A binder for this site on a Pseudomonas DNA-binding protein faces a mixed surface, where hydrophobic side chains lie among charged ones. The chemical problem is to cover the oily parts without stripping water from a charge and leaving it unpaired. All structures and outcomes here are computed predictions, and none comes from an experiment.

Target sequence: MNIAERAALLLGRAQLSDLAGAGDVPYVRWQNVKRGRARMGLEEIEILGRVFPSYRWWLLTGEGGKPKGQFESPVDI

Starting minibinder, 71 residues: SSEEEARELFEDRLLVSLRNGVSKRAAVSAFRRAVKRLVSSSILRRLKRIFSRQFSDFRSFLGDDDEEEED

In silico complex, binder last:
Amino acid sequence: MNIAERAALLLGRAQLSDLAGAGDVPYVRWQNVKRGRARMGLEEIEILGRVFPSYRWWLLTGEGGKPKGQFESPVDI
Amino acid sequence: SSEEEARELFEDRLLVSLRNGVSKRAAVSAFRRAVKRLVSSSILRRLKRIFSRQFSDFRSFLGDDDEEEED
């Protein structure tokens, strides 16, 4: 599973208002990214990791192993 | 734990290196220096491999393809 697929899974689980509130990327940009009208950038990746801290390692590495966290990856639930 | 510290350094070094636009070799070298005293040599070798691959994959994802990826 590549980075784009991992980010898309988290984006599909998020409330866009939570993403807009967790950083400086406005709601409309999140809508456009989700619809495929804009590219996801590094700031969006950082915000996703902020909203889903238990998945940050998996998001950045593709590894399901955990540092004694609550989850290994969203696909294991 | 030292493994948790190594993972946090991995995440932070990866994001910083991508943000600053440094070369893959510079990014891997800086990562190695940051974590070499926290983990065994075998774990370090594994983490370096993962870091190098994810650095390249993120640059492609972000649209930052360059010749260093073909090294």

The binder meets the target with helices 1 and 3. Every substitution is made in the current lead, the best binder so far, which at first is the starting design.

## Round 1: R7K

Binder R7, in helix 1, rests against target W57. True or false: R7K changes predicted binding very little.

Result: True, and the current lead stays. Lysine keeps the W57 contact, probably because it also has a long hydrocarbon stem to lay against the ring.

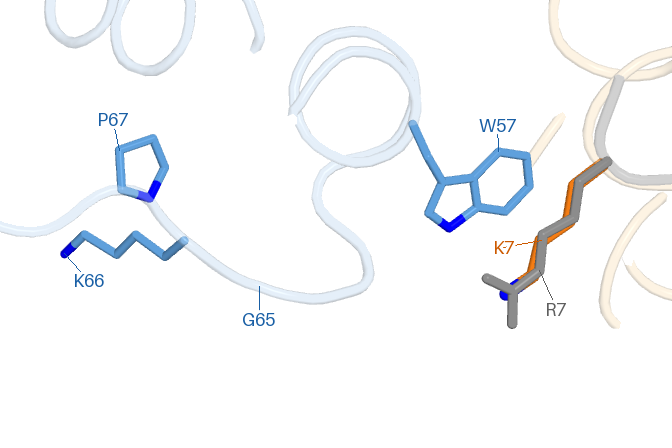
R7K near target W57 and K66, with the old side chain gray, the new one orange and target residues blue. Dashes in these pictures mark polar contacts in a single prediction; only those that persist from model to model count as bonds in the text.

## Round 2: F58L

Binder F58, in helix 3, nestles among target I3, I45 and L60. Is F58L a predicted improvement over the current lead?

Result: No, it is a step backward. Leucine reaches only I3, and nearby binder Q54 changes its hydrogen-bond partners. The smaller side chain seems unable to span this hydrophobic patch.

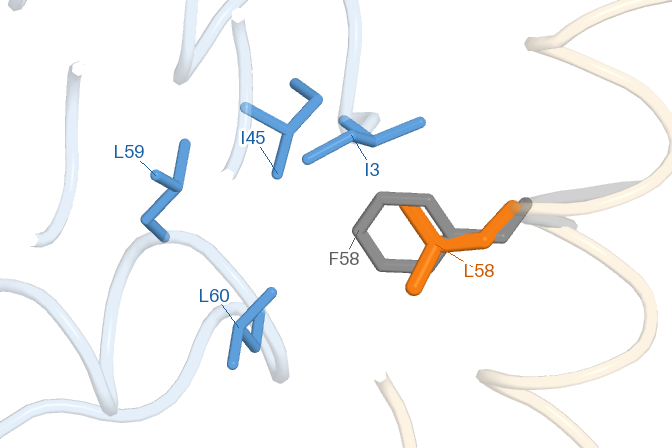
F58L with target I3, I45 and L60.

## Round 3: L15E

Binder L15, in helix 1, lies against target E46 and L60. Does L15E bring stronger predicted binding?

Result: No, modelled binding weakens sharply, and the variant has no reliable placement on the target. A carboxylate would plausibly repel E46 while making a poor neighbour for the nonpolar L60.

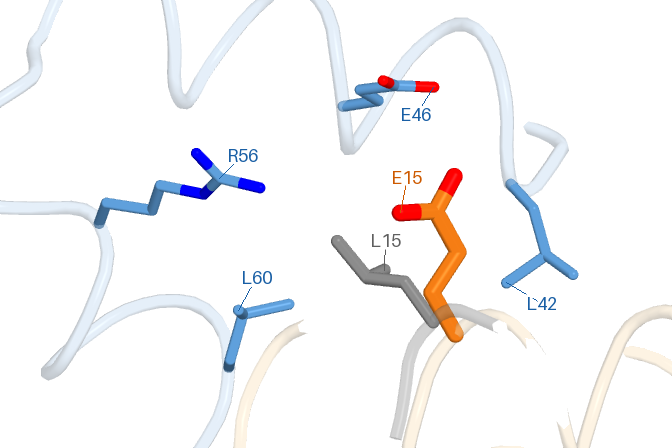
L15E with target L42, E46, R56 and L60.

## Round 4: F61Y

Binder F61, in helix 3, contacts target I3, A4, M40 and I45 and has a backbone hydrogen bond to target R39. Is F61Y likely to hurt the interaction?

Result: Yes, it is predicted to hurt. Tyrosine keeps I3, A4 and the hydrogen bond, but leans against R39 and loses M40 and I45. Its hydroxyl may resist burial, drawing the ring out of the hydrophobic patch.

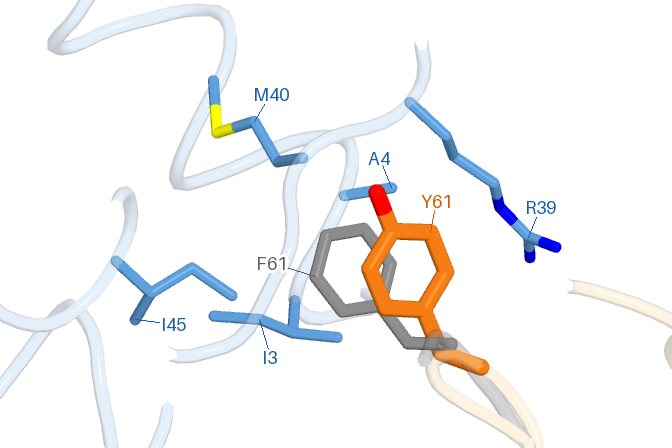
F61Y with target I3, A4, R39, M40 and I45.

## Round 5: R46F

Binder R46, in helix 3, forms a salt bridge with target E63. True or false: R46F makes little difference to predicted binding.

Result: False; it deteriorates greatly, and no dependable bound arrangement emerges. Phenylalanine cannot pair with E63, but the trouble could equally be a bulky ring in a polar setting.

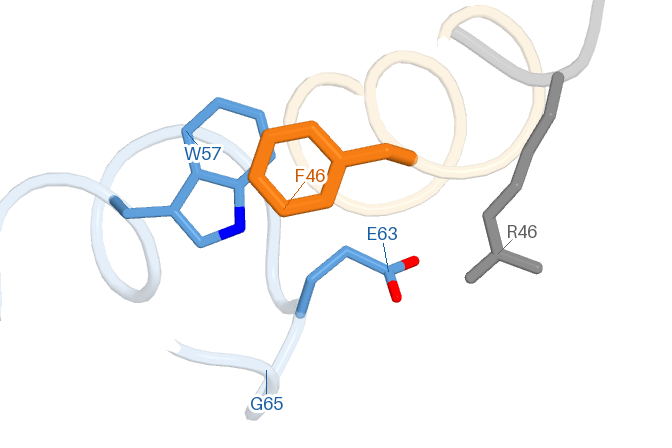
R46F overlaid on the current lead's pose, with target W57 and E63.

## Round 6: L18Y

Binder L18, in helix 1, touches target L42. Does the L18Y variant improve on the current lead in prediction?

Result: No, it is a large step backward, and its position on the target is uncertain. Tyrosine may be too large or too polar for this leucine-to-leucine contact.

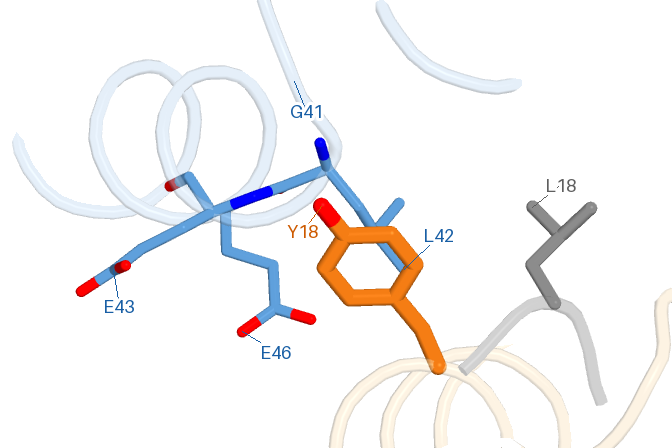
L18Y overlaid on the current lead's pose, with target L42 and E46.

## Round 7: D12S

Binder D12, in helix 1, makes a salt bridge with target R56. Does D12S strengthen modelled binding?

Result: No; it roughly matches the current lead and is not kept. Serine has no lasting target contact, and binder E11 loses its hydrogen bond to the backbone of target W57. E11 still pairs with R56, which may make the D12 bridge dispensable.

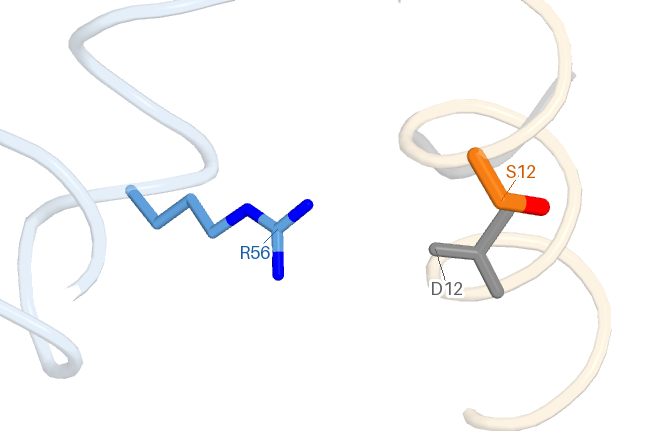
D12S with target R56.

## Round 8: Q54K+D57E

In helix 3, binder Q54 rests on target T61 and hydrogen-bonds to its backbone and to target R6. Binder D57 touches target I3. Would you expect Q54K+D57E to hurt the interaction?

Result: No, it is predicted to help, and the pair is carried forward in the new lead. K54 keeps the T61 interactions but sits near the like charge of R6, while E57 only grazes I3. Binder R46 loses its salt bridge to target E63, and binder I50 loses most of its contact there. These contacts do not explain the gain, and neither substitution can be credited alone.

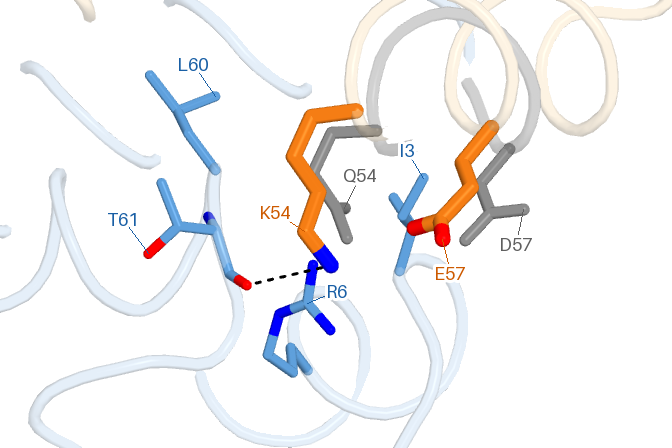
Q54K+D57E with target I3, R6 and T61.

## Round 9: L18E+R19K

In helix 1, binder L18 meets target L42, and binder R19 forms a salt bridge with target E46. True or false: L18E+R19K leaves predicted binding much as it is.

Result: False; it deteriorates severely, with no trustworthy pose. A charge against L42 is a likely cost, and lysine may reach E46 less well, but the effects cannot be separated.

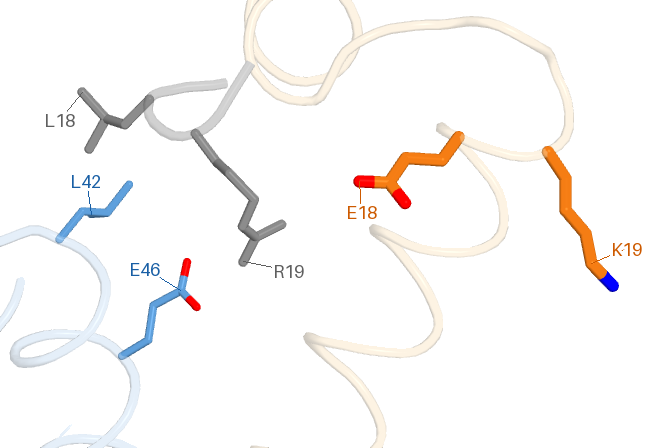
L18E+R19K overlaid on the current lead's pose, with target L42 and E46.

## Round 10: E11L

Binder E11, in helix 1, fits against target R56, W57 and L60, with a salt bridge to R56 and a hydrogen bond to the W57 backbone. Is E11L a predicted improvement?

Result: No, it is a major setback. Leucine touches the same residues but makes neither polar interaction. This suggests that the carboxylate matters and that filling the space is not enough.

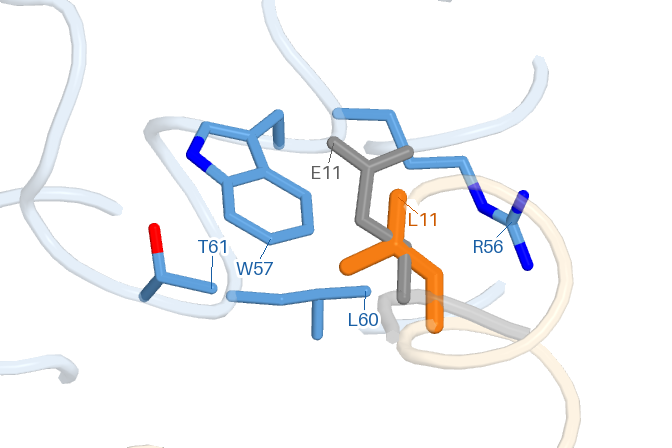
E11L with target R56, W57 and L60.

## Round 11: I43L+L47R

Binder I43 and L47, in helix 3, have no consistent target contact in the current lead, although L47 touches target W57 in the starting design. Does I43L+L47R give stronger computed binding?

Result: No, predicted binding is far weaker, and the complex cannot be modelled with confidence. The contacts offer no explanation, though one possibility is that the binder's own packing is disturbed.

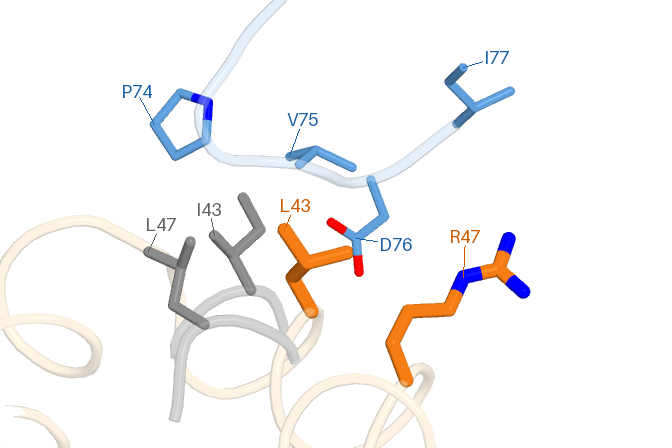
I43L+L47R overlaid on the current lead's pose, with target P74, V75, D76 and I77.

## Round 12: E11D+L47F

Binder E11 links target R56 and the W57 backbone, while binder L47 has no regular partner on the target. Is E11D+L47F likely to harm the interaction?

Result: Yes, the predicted harm is large, and no convincing pose is found. Aspartate keeps the charge but is a carbon shorter, so it may fall short of its partners. The larger ring at binder position 47 could also be responsible.

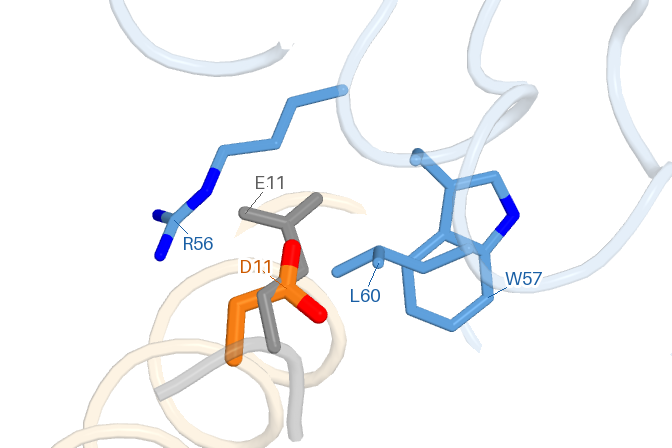
E11D overlaid on the current lead's pose, with target R56, W57 and L60.

## Round 13: R7A+L14M

In helix 1, binder R7 lies on target W57, and binder L14 just brushes target L60. True or false: R7A+L14M hardly alters predicted binding.

Result: False; it falls steeply. A7 still touches W57 and adds target K66, binder E4 meets target K68, and M14 makes no persistent target contact. These changes do not account for so large a loss, which could come from either substitution.

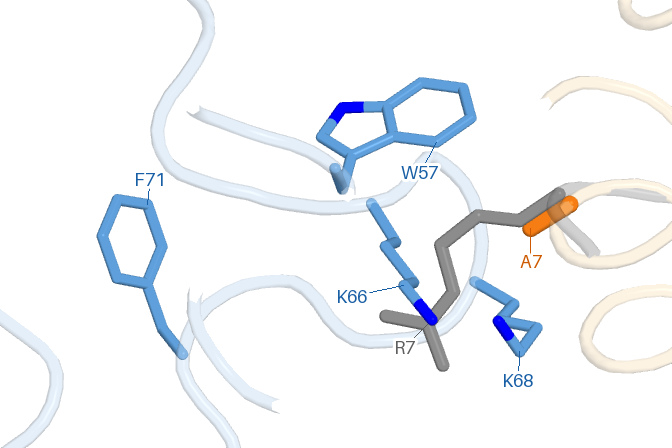
R7A with target W57, K66, K68 and F71.

## Round 14: E11W+I50N

Binder E11 pairs with target R56, while binder I50, in helix 3, only skims target E63. Is E11W+I50N expected to bind better than the current lead?

Result: No, it is predicted to be much worse. W11 spreads across target I45, E46, G49, R56, L59 and L60, and N50 lightly touches target W57, T61 and E63. The binder shifts, and its D12, L15 and F61 lose target R56, L60 and M40 respectively. Tryptophan probably forces the move while removing the carboxylate, though asparagine may contribute.

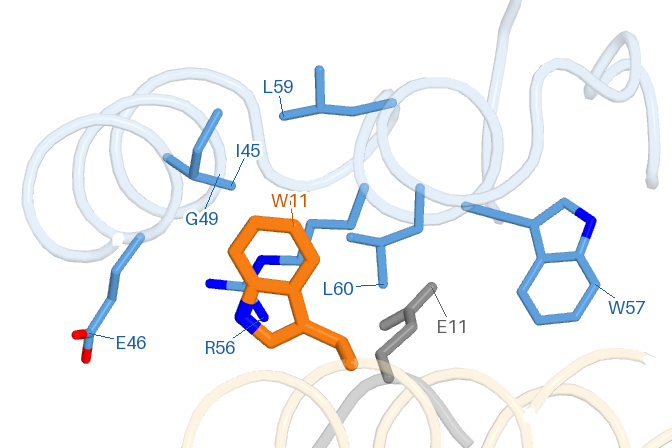
E11W with target I45, E46, R56, W57 and L60.

## Round 15: R46E+F61S

Binder R46 now lacks a stable target partner, while binder F61 covers target I3, A4, M40 and I45. Does R46E+F61S produce stronger predicted binding?

Result: No, modelled binding weakens greatly. S61 scarcely reaches I3, and binder E46 finds no partner, although binder R7 gains a hydrogen bond to the backbone of target Q70. Losing the ring is a likely cause, but the charge reversal may also matter.

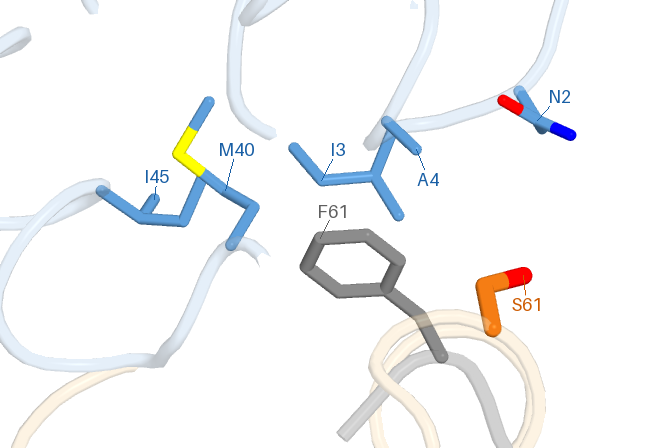
F61S with target I3, A4, M40 and I45.

## Round 16: R7K

Binder R7 still rests on target W57. With Q54K+D57E now in place, is R7K likely to hurt?

Result: No, the predicted interaction stays about the same, and R7 is retained. Lysine again keeps the W57 contact, so either long, basic side chain appears to serve.

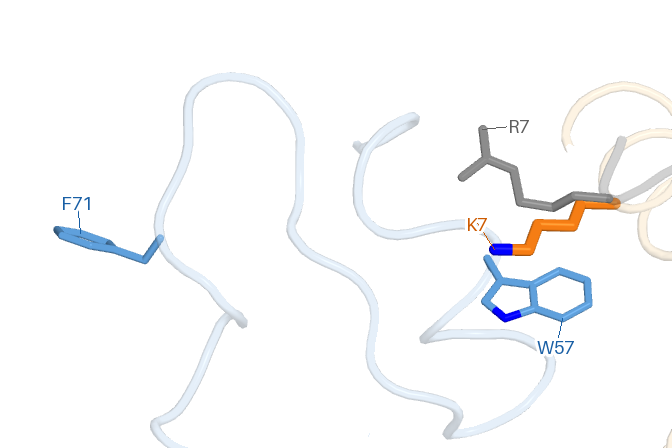
R7K with target W57 and F71.

## Round 17: I50L

Binder I50 makes only glancing contact with target E63. True or false: I50L changes predicted binding very little.

Result: False; it improves, and this variant becomes the current lead. L50 settles against target W57, T61 and E63. Leucine is the same size as isoleucine but branches farther from the backbone, which probably puts its bulk within reach of the target. It also tends to suit helices better.

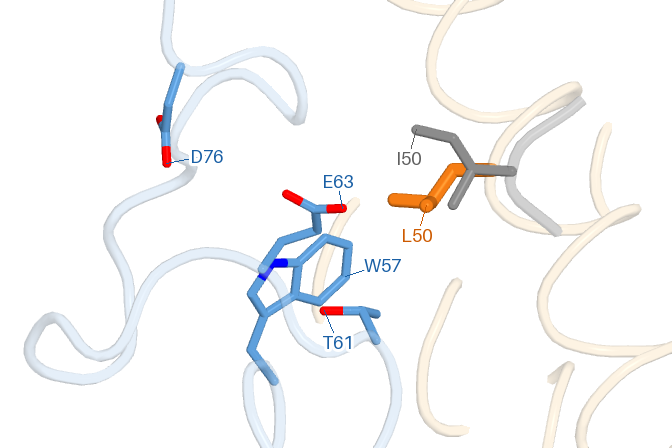
I50L with target W57, T61 and E63.

## Round 18: E11A+L62Y

Binder E11 engages target R56, W57 and L60, and binder L62, in helix 3, sits on target G41 and L42. Is E11A+L62Y a predicted improvement?

Result: No, it is a long step backward. A11 keeps only a nonpolar contact with R56, while Y62 adds target I3 and I45. The binder moves, its F58 losing target I45 and its F61 losing target M40. Both the missing carboxylate and crowding by tyrosine may contribute.

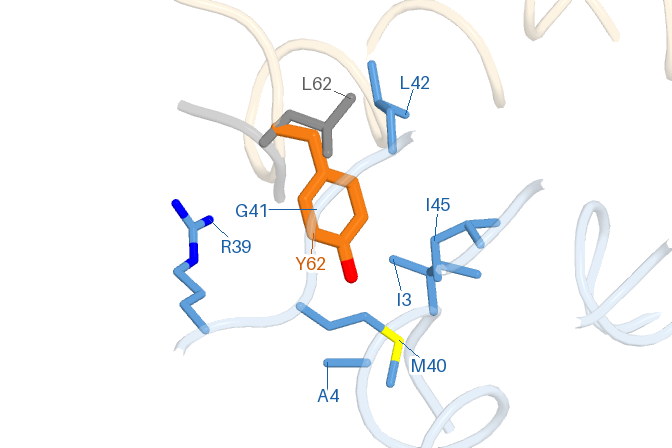
L62Y with target I3, G41, L42 and I45.

## The best design

The best design in these predictions carries I50L+Q54K+D57E: SSEEEARELFEDRLLVSLRNGVSKRAAVSAFRRAVKRLVSSSILRRLKRLFSRKFSEFRSFLGDDDEEEED

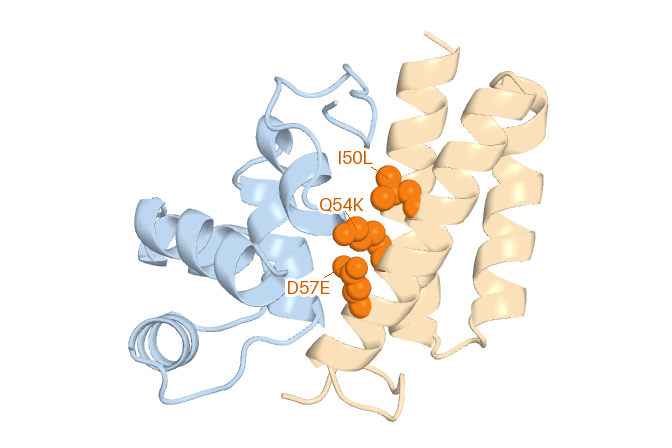
The whole final complex, with the target pale blue, the binder pale orange and the side chains of I50L+Q54K+D57E as orange spheres.

## What this target wants

On binder helix 1, the predictions favor glutamate at position 11, reaching target R56 and the W57 backbone. Every variant replacing it fares far worse, though only E11L tests it alone. They also favor leucines at binder positions 15 and 18, facing target L60 and L42. Binder position 7 accepts arginine or lysine, and position 12 can give up its salt bridge. Binder F10, R19 and L62 also contact the target, but none is tested alone.

On helix 3, the predictions favor phenylalanines at 58 and 61, over the patch around target I3 and I45, and leucine at 50, against target W57, T61 and E63. Binder K54 and E57 are favored as a pair, for reasons that remain unclear.

In the binder, the predictions argue against a negative charge at 15, tyrosine at 18 or 61, shrinking 58 to leucine, and phenylalanine at 46. They also caution against adding bulk just to touch more of the target, since extra contacts do not rescue the variants that give up binder E11.